Antibody variants against a Mycobacteriales DUF4279 domain-containing protein

The target is a DUF4279 domain-containing protein from Mycobacteriales: MTAKADLEGWATTIRAMVVVTGSFDPAVFTRAASLVPTRTWRAGDPRSPRLPFGCDGWKIDLGERRAAHLEAEADRLFAALSPSGDAFRAAVGSMGLSAQAAFAVFVDGRQRPSVGLRSDQIARLAELGMGLDVDVV

The starting Fv, with heavy (HC) and light (LC) chains each numbered sequentially, is: VH: EVQLVESGGNLVQPGGSLRLSCEVSGFNIMMYPMSWVRQAPGQGLEWLSIIDDDNDANYAESVKDRFTISRPDSKNTLYLQMNSLRAEDTGTYFCARFVEMGKKVKSVWGQGTTVTVSS VL: DIQMTQSPSSLSASVGDRVTITCQASQDINYYLNWYQQKPGKAPKLLIYGASRLETGVSSKFSGSGSGTHFTLTISSLQPEDIATYYCQQLQDNRLSFGGGTKVEIK

Predicted structure:
């Protein structure tokens, strides 16, 4: 039994992830970037010659946590990349890939999120060669 | 604004093939599970397929081995390749985005595209 | 597969009535249940997620309750704009099965 019931468990949460997509071998990217992904995938089934196949992908899923401020979640994402930020940037560039810092803000209940970023955080995205996706769900 | 627009529905003979498209805007489809759901005329909703944000696909038994879900090149387009079509595949086909956080799942839907399988 | 049994299959009620629709899952789905409204020729519209959470922009006349295997959608005061078919959907696994639907009409 919980010590007391939460107010229905309502809380805004933010999921953060780094997503790299394109046409590539994710194992090669892992070595080049010197970062361990949480998941990789290869383009889909070649059974249909007329259907475009999916892309190859590599991601670090930092998961969701209770948070109402994107600013702190962006710092969490940068910390995950910081051991190898230069190698990551170089690999994305040399392999011609798309890299995104992606945030899903799940609004549940009355807690209103803040989705602003500081100017240094915007500069950090550019230094890493990353686009930004923020989705408020 | 989030939008999902299906296309590619047509009249086709049994045994034929079609490819459906769902173009999305306002989000990156690689970030979320995406699904196809159909509705036969006058009937309920039937889930067909899902591709998750790890790019793993799953299918309803009724369409396994005939249908393939995919999303190529991060172009914000979802596809459903439908082969060996049968009369019972007739219906309206919707694409939908699902977002799970905290054991709760929100969805948004397109308006659908109509497939008719008839001799 | 998880089977979703929805009842009644249809109902007819007067303007202003409180309407209750139920959905039963063949196994425990925790709070992984959505309710949808669908009007003829239109896409399903999400009303309730997580069994009881009201989607943004949806009228508070709609409420959901339940967990595990038994779930309820309530319309507190039925109005002509509420004429539609209502569906439950389980999201406990990635096979996302739906209930059979409930057609709601005004007498």
């Amino acid at each position: 039994m919980t010590a007391k019931a939460d107010l229905e468990g309502w809380a805004t949460t933010i999921r953060a992830m780094v997503v790299v997509t394109g046409s590539f071998d994710p194992a090669v990217f892992t070595r080049a970037a010197s970062l361990v992904p949480t998941r990789t995938w290869r383009a889909g089934d070649p059974r249909s010659p007329r259907l475009p196949f999916g892309c190859d992908g590599w991601k670090i899923d930092l998961g969701e946590r209770r948070a109402a401020h994107l600013e702190a979640e962006a710092d969490r994402l940068f910390a995950a990349l910081s051991p190898s930020g230069d190698a990551f940037r170089a690999a994305v560039g040399s392999m011609g890939l798309s890299a995104q810092a992606a945030f899903a803000v799940f609004v549940d209940g009355r807690q209103r999120p803040s989705v602003g970023l500081r100017s240094d955080q915007i500069a950090r995205l550019a230094e890493l060669g990353m686009g930004l996706d923020v989705d408020v769900v | 604004e989030v939008q999902l627009v299906e296309s590619g529905g047509n009249l086709v003979q049994p045994g034929g093939s079609l490819r459906l498209s769902c173009e999305v805007s306002g989000f990156n489809i690689m970030m979320y599970p995406m699904s196809w759901v159909r509705q036969a005329p006058g009937q309920g909703l039937e889930w067909l397929s899902i591709i998750d944000d790890d790019n793993d696909a799953n299918y309803a038994e009724s369409v396994k081995d005939r249908f393939t879900i995919s999303r190529p090149d991060s172009k914000n387009t979802l596809y459903l390749q439908m082969n060996s079509l049968r009369a019972e595949d007739t219906g309206t086909y919707f694409c939908a985005r699902f977002v799970e956080m905290g054991k709760k799942v929100k969805s948004v839907w397109g308006q659908g595209t109509t497939v008719t399988v008839s001799s | 597969d998880i089977q979703m049994t929805q009842s009644p299959s249809s109902l007819s009620a007067s303007v202003g009535d409180r309407v209750t629709i139920t959905c039963q899952a063949s196994q425990d789905i925790n709070y992984y249940l959505n309710w949808y409204q669908q009007k003829p020729g239109k896409a399903p519209k999400l009303l309730i997620y997580g069994a009881s959470r009201l989607e943004t922009g949806v009228s508070s006349k709609f409420s959901g309750s339940g967990s595990g295997t038994h779930f309820t959608l309530t319309i507190s005061s039925l109005q002509p704009e509420d004429i539609a078919t209502y569906y439950c959907q389980q999201l406990q696994d990635n096979r996302l099965s739906f209930g059979g639907g409930t057609k709601v009409e005004i007498k």

All structures and effects here are computed predictions and may not reflect real binding.

The first mutant is HC M101W, in CDR-H3, where the methionine lies against target T13, I14, R15, E64, A104 and F106. Once this change is made, the predicted interaction is strengthened, and the mutant becomes the baseline. The tryptophan touches only target E64 and F106, while HC Y59, K64 and F67 pick up target R47. The gain may come from aromatic packing or from those distant contacts.

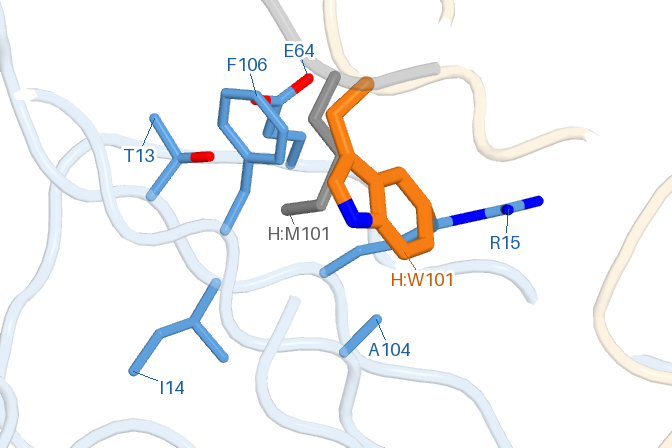
HC M101W beside target T13, R15, E64 and F106, with the old side chain gray, the new one orange and target residues blue. The close-ups each come from a single predicted structure, whose polar contacts are dashed; only those that persist from model to model count as bonds in the text.

HC N55F+Y59G+W101V replaces CDR-H2 residues resting on target W41 and R47, along with the new tryptophan. This mutant's predicted affinity drops sharply. HC F55 reaches target F53 and the valine adds target T13, but the antibody shifts and lets go of R47. Removing the tyrosine ring could explain that, though the changes cannot be separated.

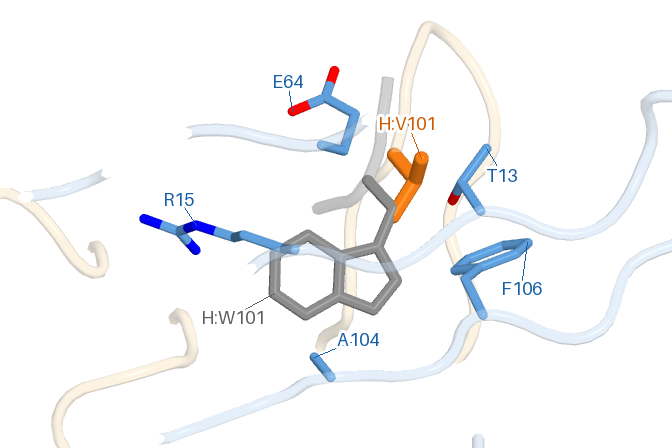
HC W101V with target T13, E64 and F106.

In HC N55G+W101M+K104R, the outgoing asparagine touches target W41, the tryptophan covers target E64 and F106, and the lysine pairs with target D108. For this mutant, computed affinity declines steeply. No reliable placement on the target emerges, leaving no contacts to interpret. A glycine may make CDR-H2 too flexible.

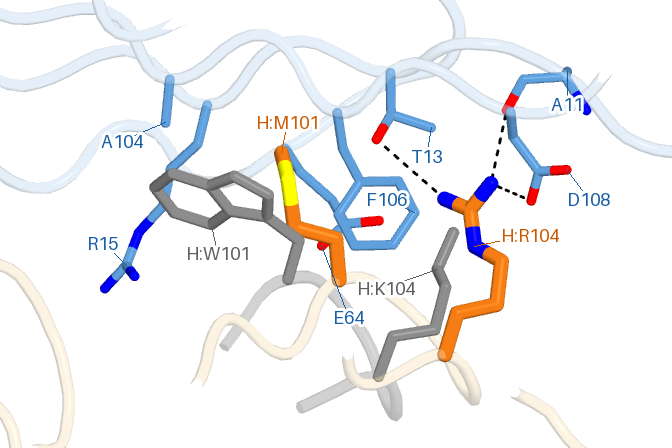
HC W101M+K104R with target A11, T13, E64, F106 and D108.

HC D54M+W101V with LC R53W alters the same tryptophan, an aspartate salt-bridged to target R39 and K59, and an arginine contacting target W10 and D108. With these changes, the modelled interaction is badly undermined, and the complex has no dependable arrangement. Lost charge pairing is a plausible cause, although the valine may contribute.

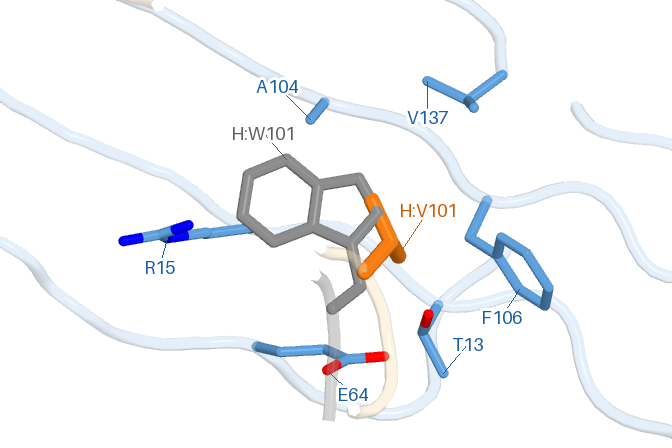
HC W101V among target T13, E64, F106 and V137.

HC W101M+K104R now comes with LC Y31K. The HC residues again start from target E64, F106 and D108, while the CDR-L1 tyrosine has no consistent partner. The mutant's predicted affinity decreases. The methionine recovers its broad packing and the arginine bridges target E64 and D108, but the antibody moves, losing CDR-H2 contacts with target W41 and R47. Those losses may outweigh the local gains. Since this complex stays well defined, HC N55G becomes the likelier culprit in the third mutant.

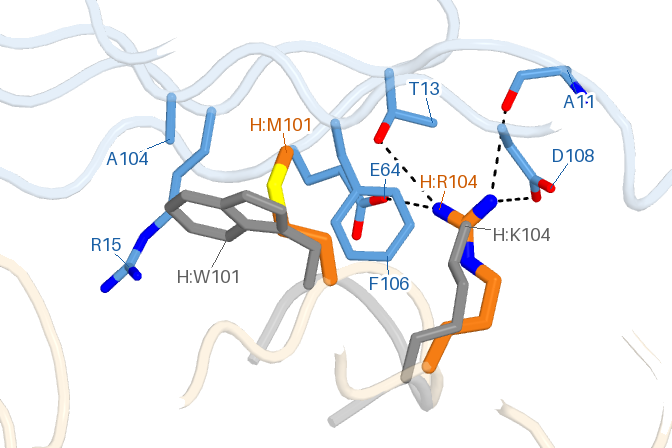
HC W101M+K104R facing target A11, T13, E64 and D108.

HC Y32N+D54Y+K103S changes a tyrosine hydrogen-bonded to target D135, the aspartate paired with target R39 and K59, and a lysine without lasting contacts. Expected affinity declines greatly, and the antibody cannot be placed with confidence. A bulky neutral ring probably suits that basic patch poorly, and shortening HC residue 32 may add to the cost.

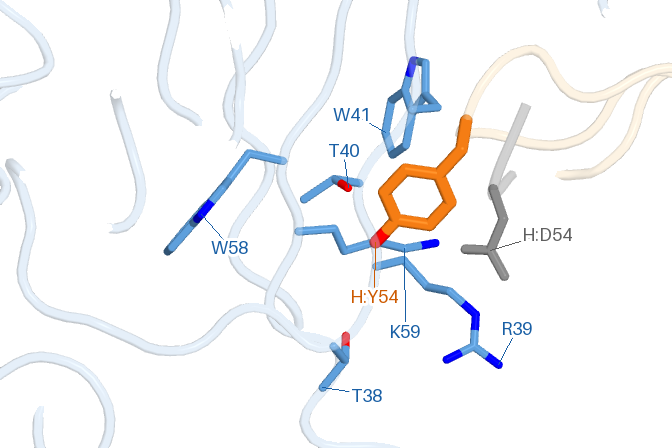
HC D54Y, overlaid on the baseline complex, near target R39, W41 and K59.

HC D54Q changes only the aspartate that engages target R39 and K59. Once it is made, the predicted interaction is severely weakened, again without a trustworthy binding geometry. Here the effect belongs to one position. Glutamine is both neutral and longer, so either charge or fit could be responsible.

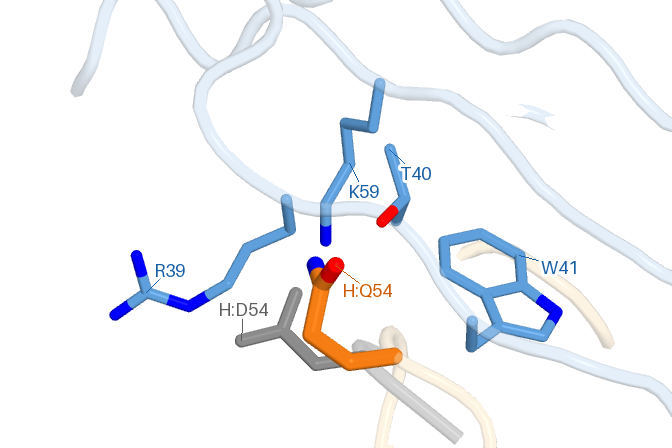
HC D54Q, overlaid on the baseline complex, with target R39, T40, W41 and K59.

HC M31Y+P33A+W101M replaces a CDR-H1 methionine lying on target M17 and A102, a nearby proline with no stable contact, and the tryptophan on target E64 and F106. This mutant's predicted affinity increases greatly, and it becomes the baseline. HC Y31 covers target M17, V19, A102 and D133, hydrogen-bonds to D133 in place of HC N28, and makes a backbone hydrogen bond with target R15. The antibody shifts, HC M101 regains its wide footprint, and HC K106 bonds to the backbone of target V107 and V137. A ring with a polar tip seems well matched to a hydrophobic patch edged by aspartate, but the accompanying changes may share the credit.

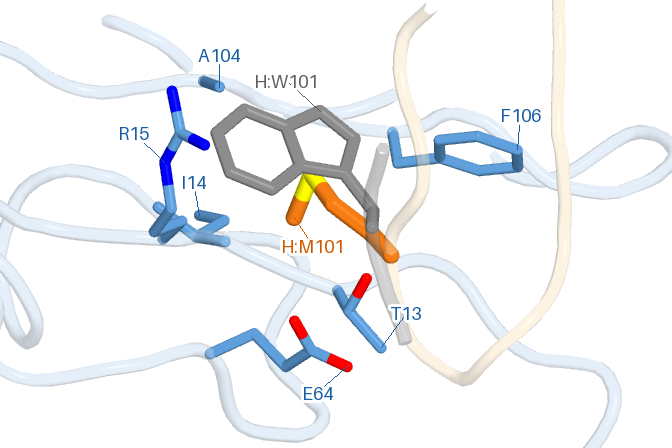
HC W101M against target T13, I14, R15, E64, A104 and F106.

HC D54W+M101R with LC G50L changes the partner of target R39 and K59, the restored methionine, and a glycine that makes no regular contact. For this mutant, modelled affinity falls far below the baseline, and no credible complex is found. Tryptophan may crowd the basic patch, while arginine brings charge to a partly hydrophobic site beside target R15.

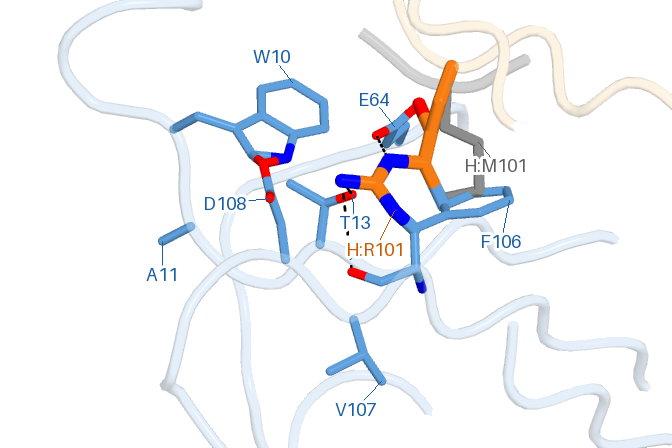
HC M101R with target W10, T13, E64, F106 and D108.

HC M101T alone replaces the methionine spanning target T13, I14, R15, E64, A104 and F106. With this change, the predicted interaction is undermined. Threonine hydrogen-bonds to target T13 and still meets E64 and F106, but no longer reaches I14, R15 or A104. The new bond apparently does not repay the lost packing.

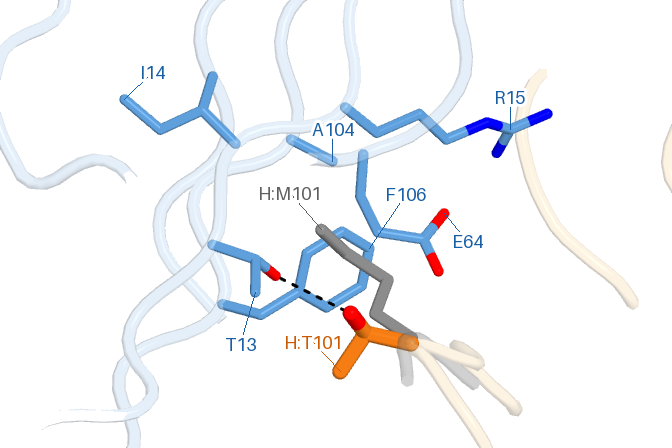
HC M101T beside target T13, I14, R15, E64, A104 and F106.

HC D53S+D54T with LC Y49K replaces the acidic pair facing target R15, R39 and K59, plus a framework tyrosine that leans on target F106 and hydrogen-bonds to V107 and D108. The mutant's computed affinity decreases sharply, and its position on the target is uncertain. Any relief of repulsion between HC D53 and target D61 is probably small beside the lost salt bridges.

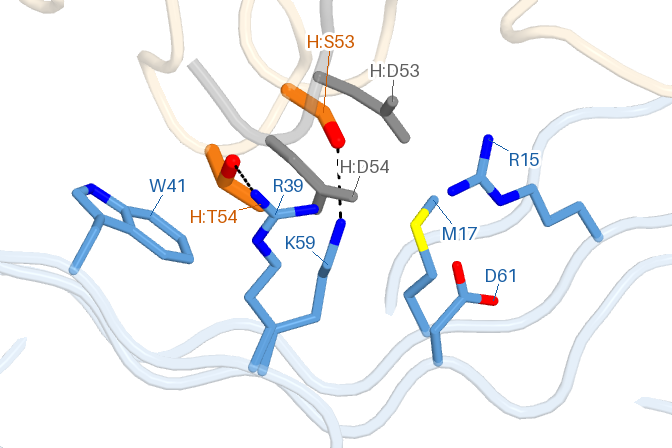
HC D53S+D54T with target R15, R39, K59 and D61.

HC K103G comes with LC Y31K+L96I. Of the outgoing residues, only the tyrosine consistently touches the target, at L7. For this mutant, predicted affinity improves, and all three changes enter the baseline. None of the new residues makes a persistent contact, so the interface does not explain the gain.

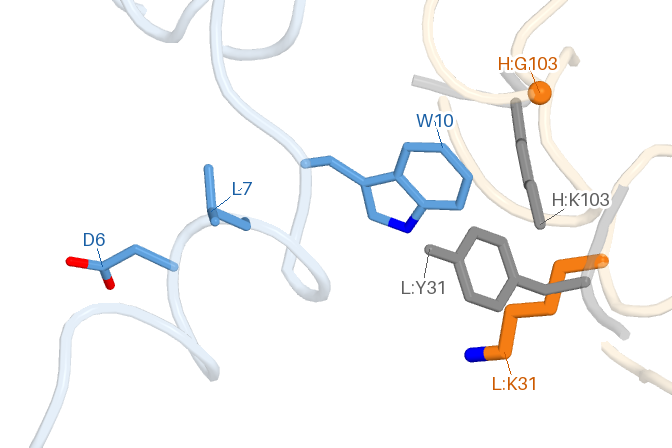
LC Y31K and HC K103G, with target D6, L7 and W10.

HC Y32L+D54N+M101A changes the tyrosine on target A104 and D135, the aspartate on target R39 and K59, and the broadly packed methionine. Once these changes are made, the expected interaction is much weaker. Leucine only grazes its site, and alanine retains just target F106. Asparagine stays against target R39 and hydrogen-bonds to K59, without the salt bridges. Lost packing, lost charge or both could be responsible.

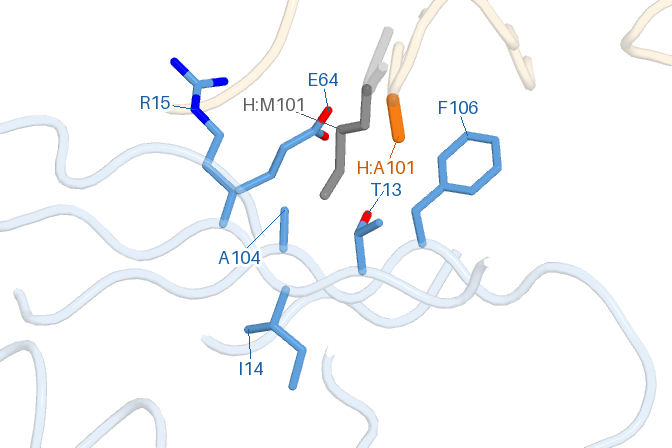
HC M101A with target T13, R15, E64, A104 and F106.

HC Y32F+D54N with LC Y49M revisits that tyrosine and aspartate, and replaces the ring contacting target F106, V107 and D108. This mutant's predicted affinity is roughly maintained, and the baseline stays unchanged. Phenylalanine covers target A104, D135 and V137, asparagine again bonds to target K59, and the LC methionine merely brushes target F106. Unless the changes offset one another, the hydroxyl of HC Y32 and the charge of HC D54 look dispensable. That suggests lost packing hurt the previous mutant, and that size and shape matter most at HC 54.

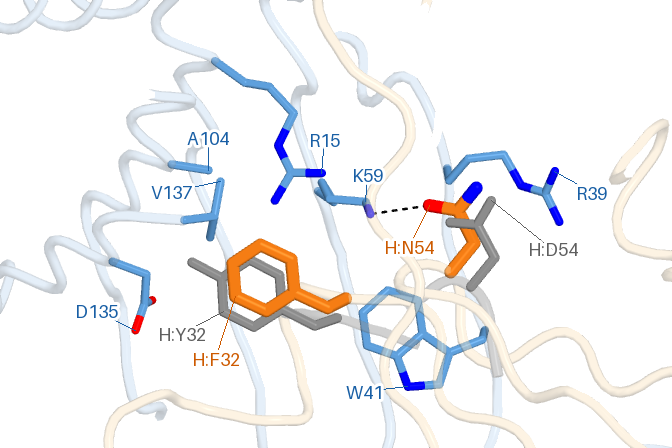
HC Y32F+D54N with target R39, K59, A104, D135 and V137.

HC F27I+Y31L with LC R53Y replaces a phenylalanine skimming target D135, the tyrosine over target M17, V19, A102 and D133, and the arginine on target W10 and D108. For this mutant, computed affinity declines steeply. Isoleucine settles against target D135, but leucine keeps only target M17, and the LC tyrosine holds target W10 without the D108 salt bridge. This fits an important role for HC Y31, though the lost charge pair may matter too.

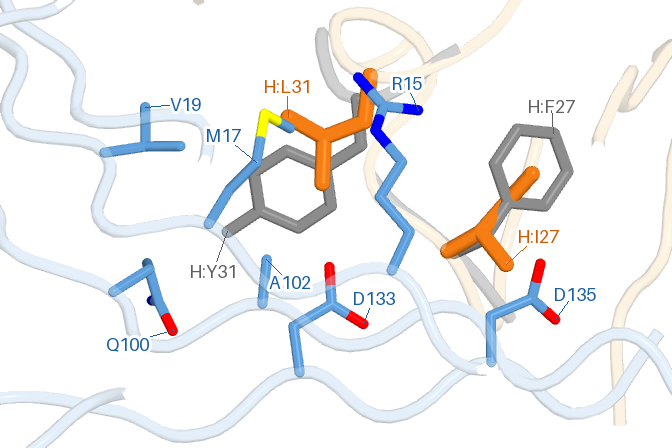
HC F27I+Y31L with target M17, V19, A102, D133 and D135.

The best design overall, predicted to bind far better than the start, carries HC M31Y+P33A+K103G and LC Y31K+L96I: VH: EVQLVESGGNLVQPGGSLRLSCEVSGFNIMYYAMSWVRQAPGQGLEWLSIIDDDNDANYAESVKDRFTISRPDSKNTLYLQMNSLRAEDTGTYFCARFVEMGGKVKSVWGQGTTVTVSS VL: DIQMTQSPSSLSASVGDRVTITCQASQDINKYLNWYQQKPGKAPKLLIYGASRLETGVSSKFSGSGSGTHFTLTISSLQPEDIATYYCQQLQDNRISFGGGTKVEIK

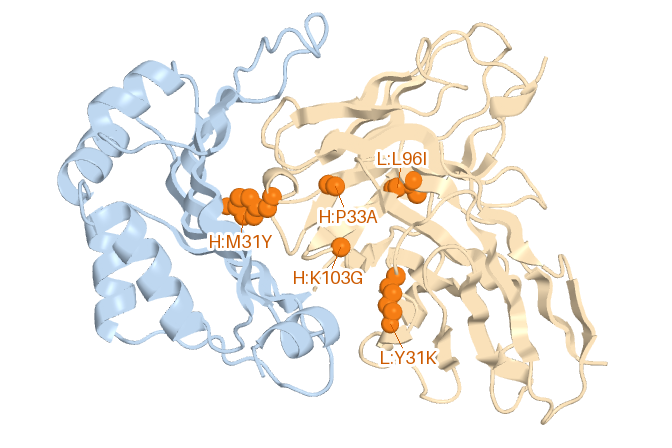
The whole final complex, with the target pale blue, the binder pale orange and side chains that differ from the start as orange spheres.

The predictions favor a binder that covers the target's strands with large side chains. That means tyrosine at HC 31, over target M17, V19, A102 and D133, and an aromatic ring at HC 32, over target A104 and D135. HC 101 calls for a large hydrophobic residue by target F106: tryptophan leads in the only direct comparison, while the best design uses methionine. HC 54 calls for a short polar residue facing target R39 and K59, with aspartate retained and asparagine apparently tolerated.

Around these, the best design pairs HC D53 with target K59, sets HC K104 and LC R53 against target D108, and lays HC K106 along target F106 and V137, though none of these is tested alone. The predictions argue against small side chains at HC 101 and longer ones at HC 54. Less certainly, because they appear only in combinations, they also disfavor threonine at HC 54, glycine at HC 55 and losing the rings at HC 31 and 32.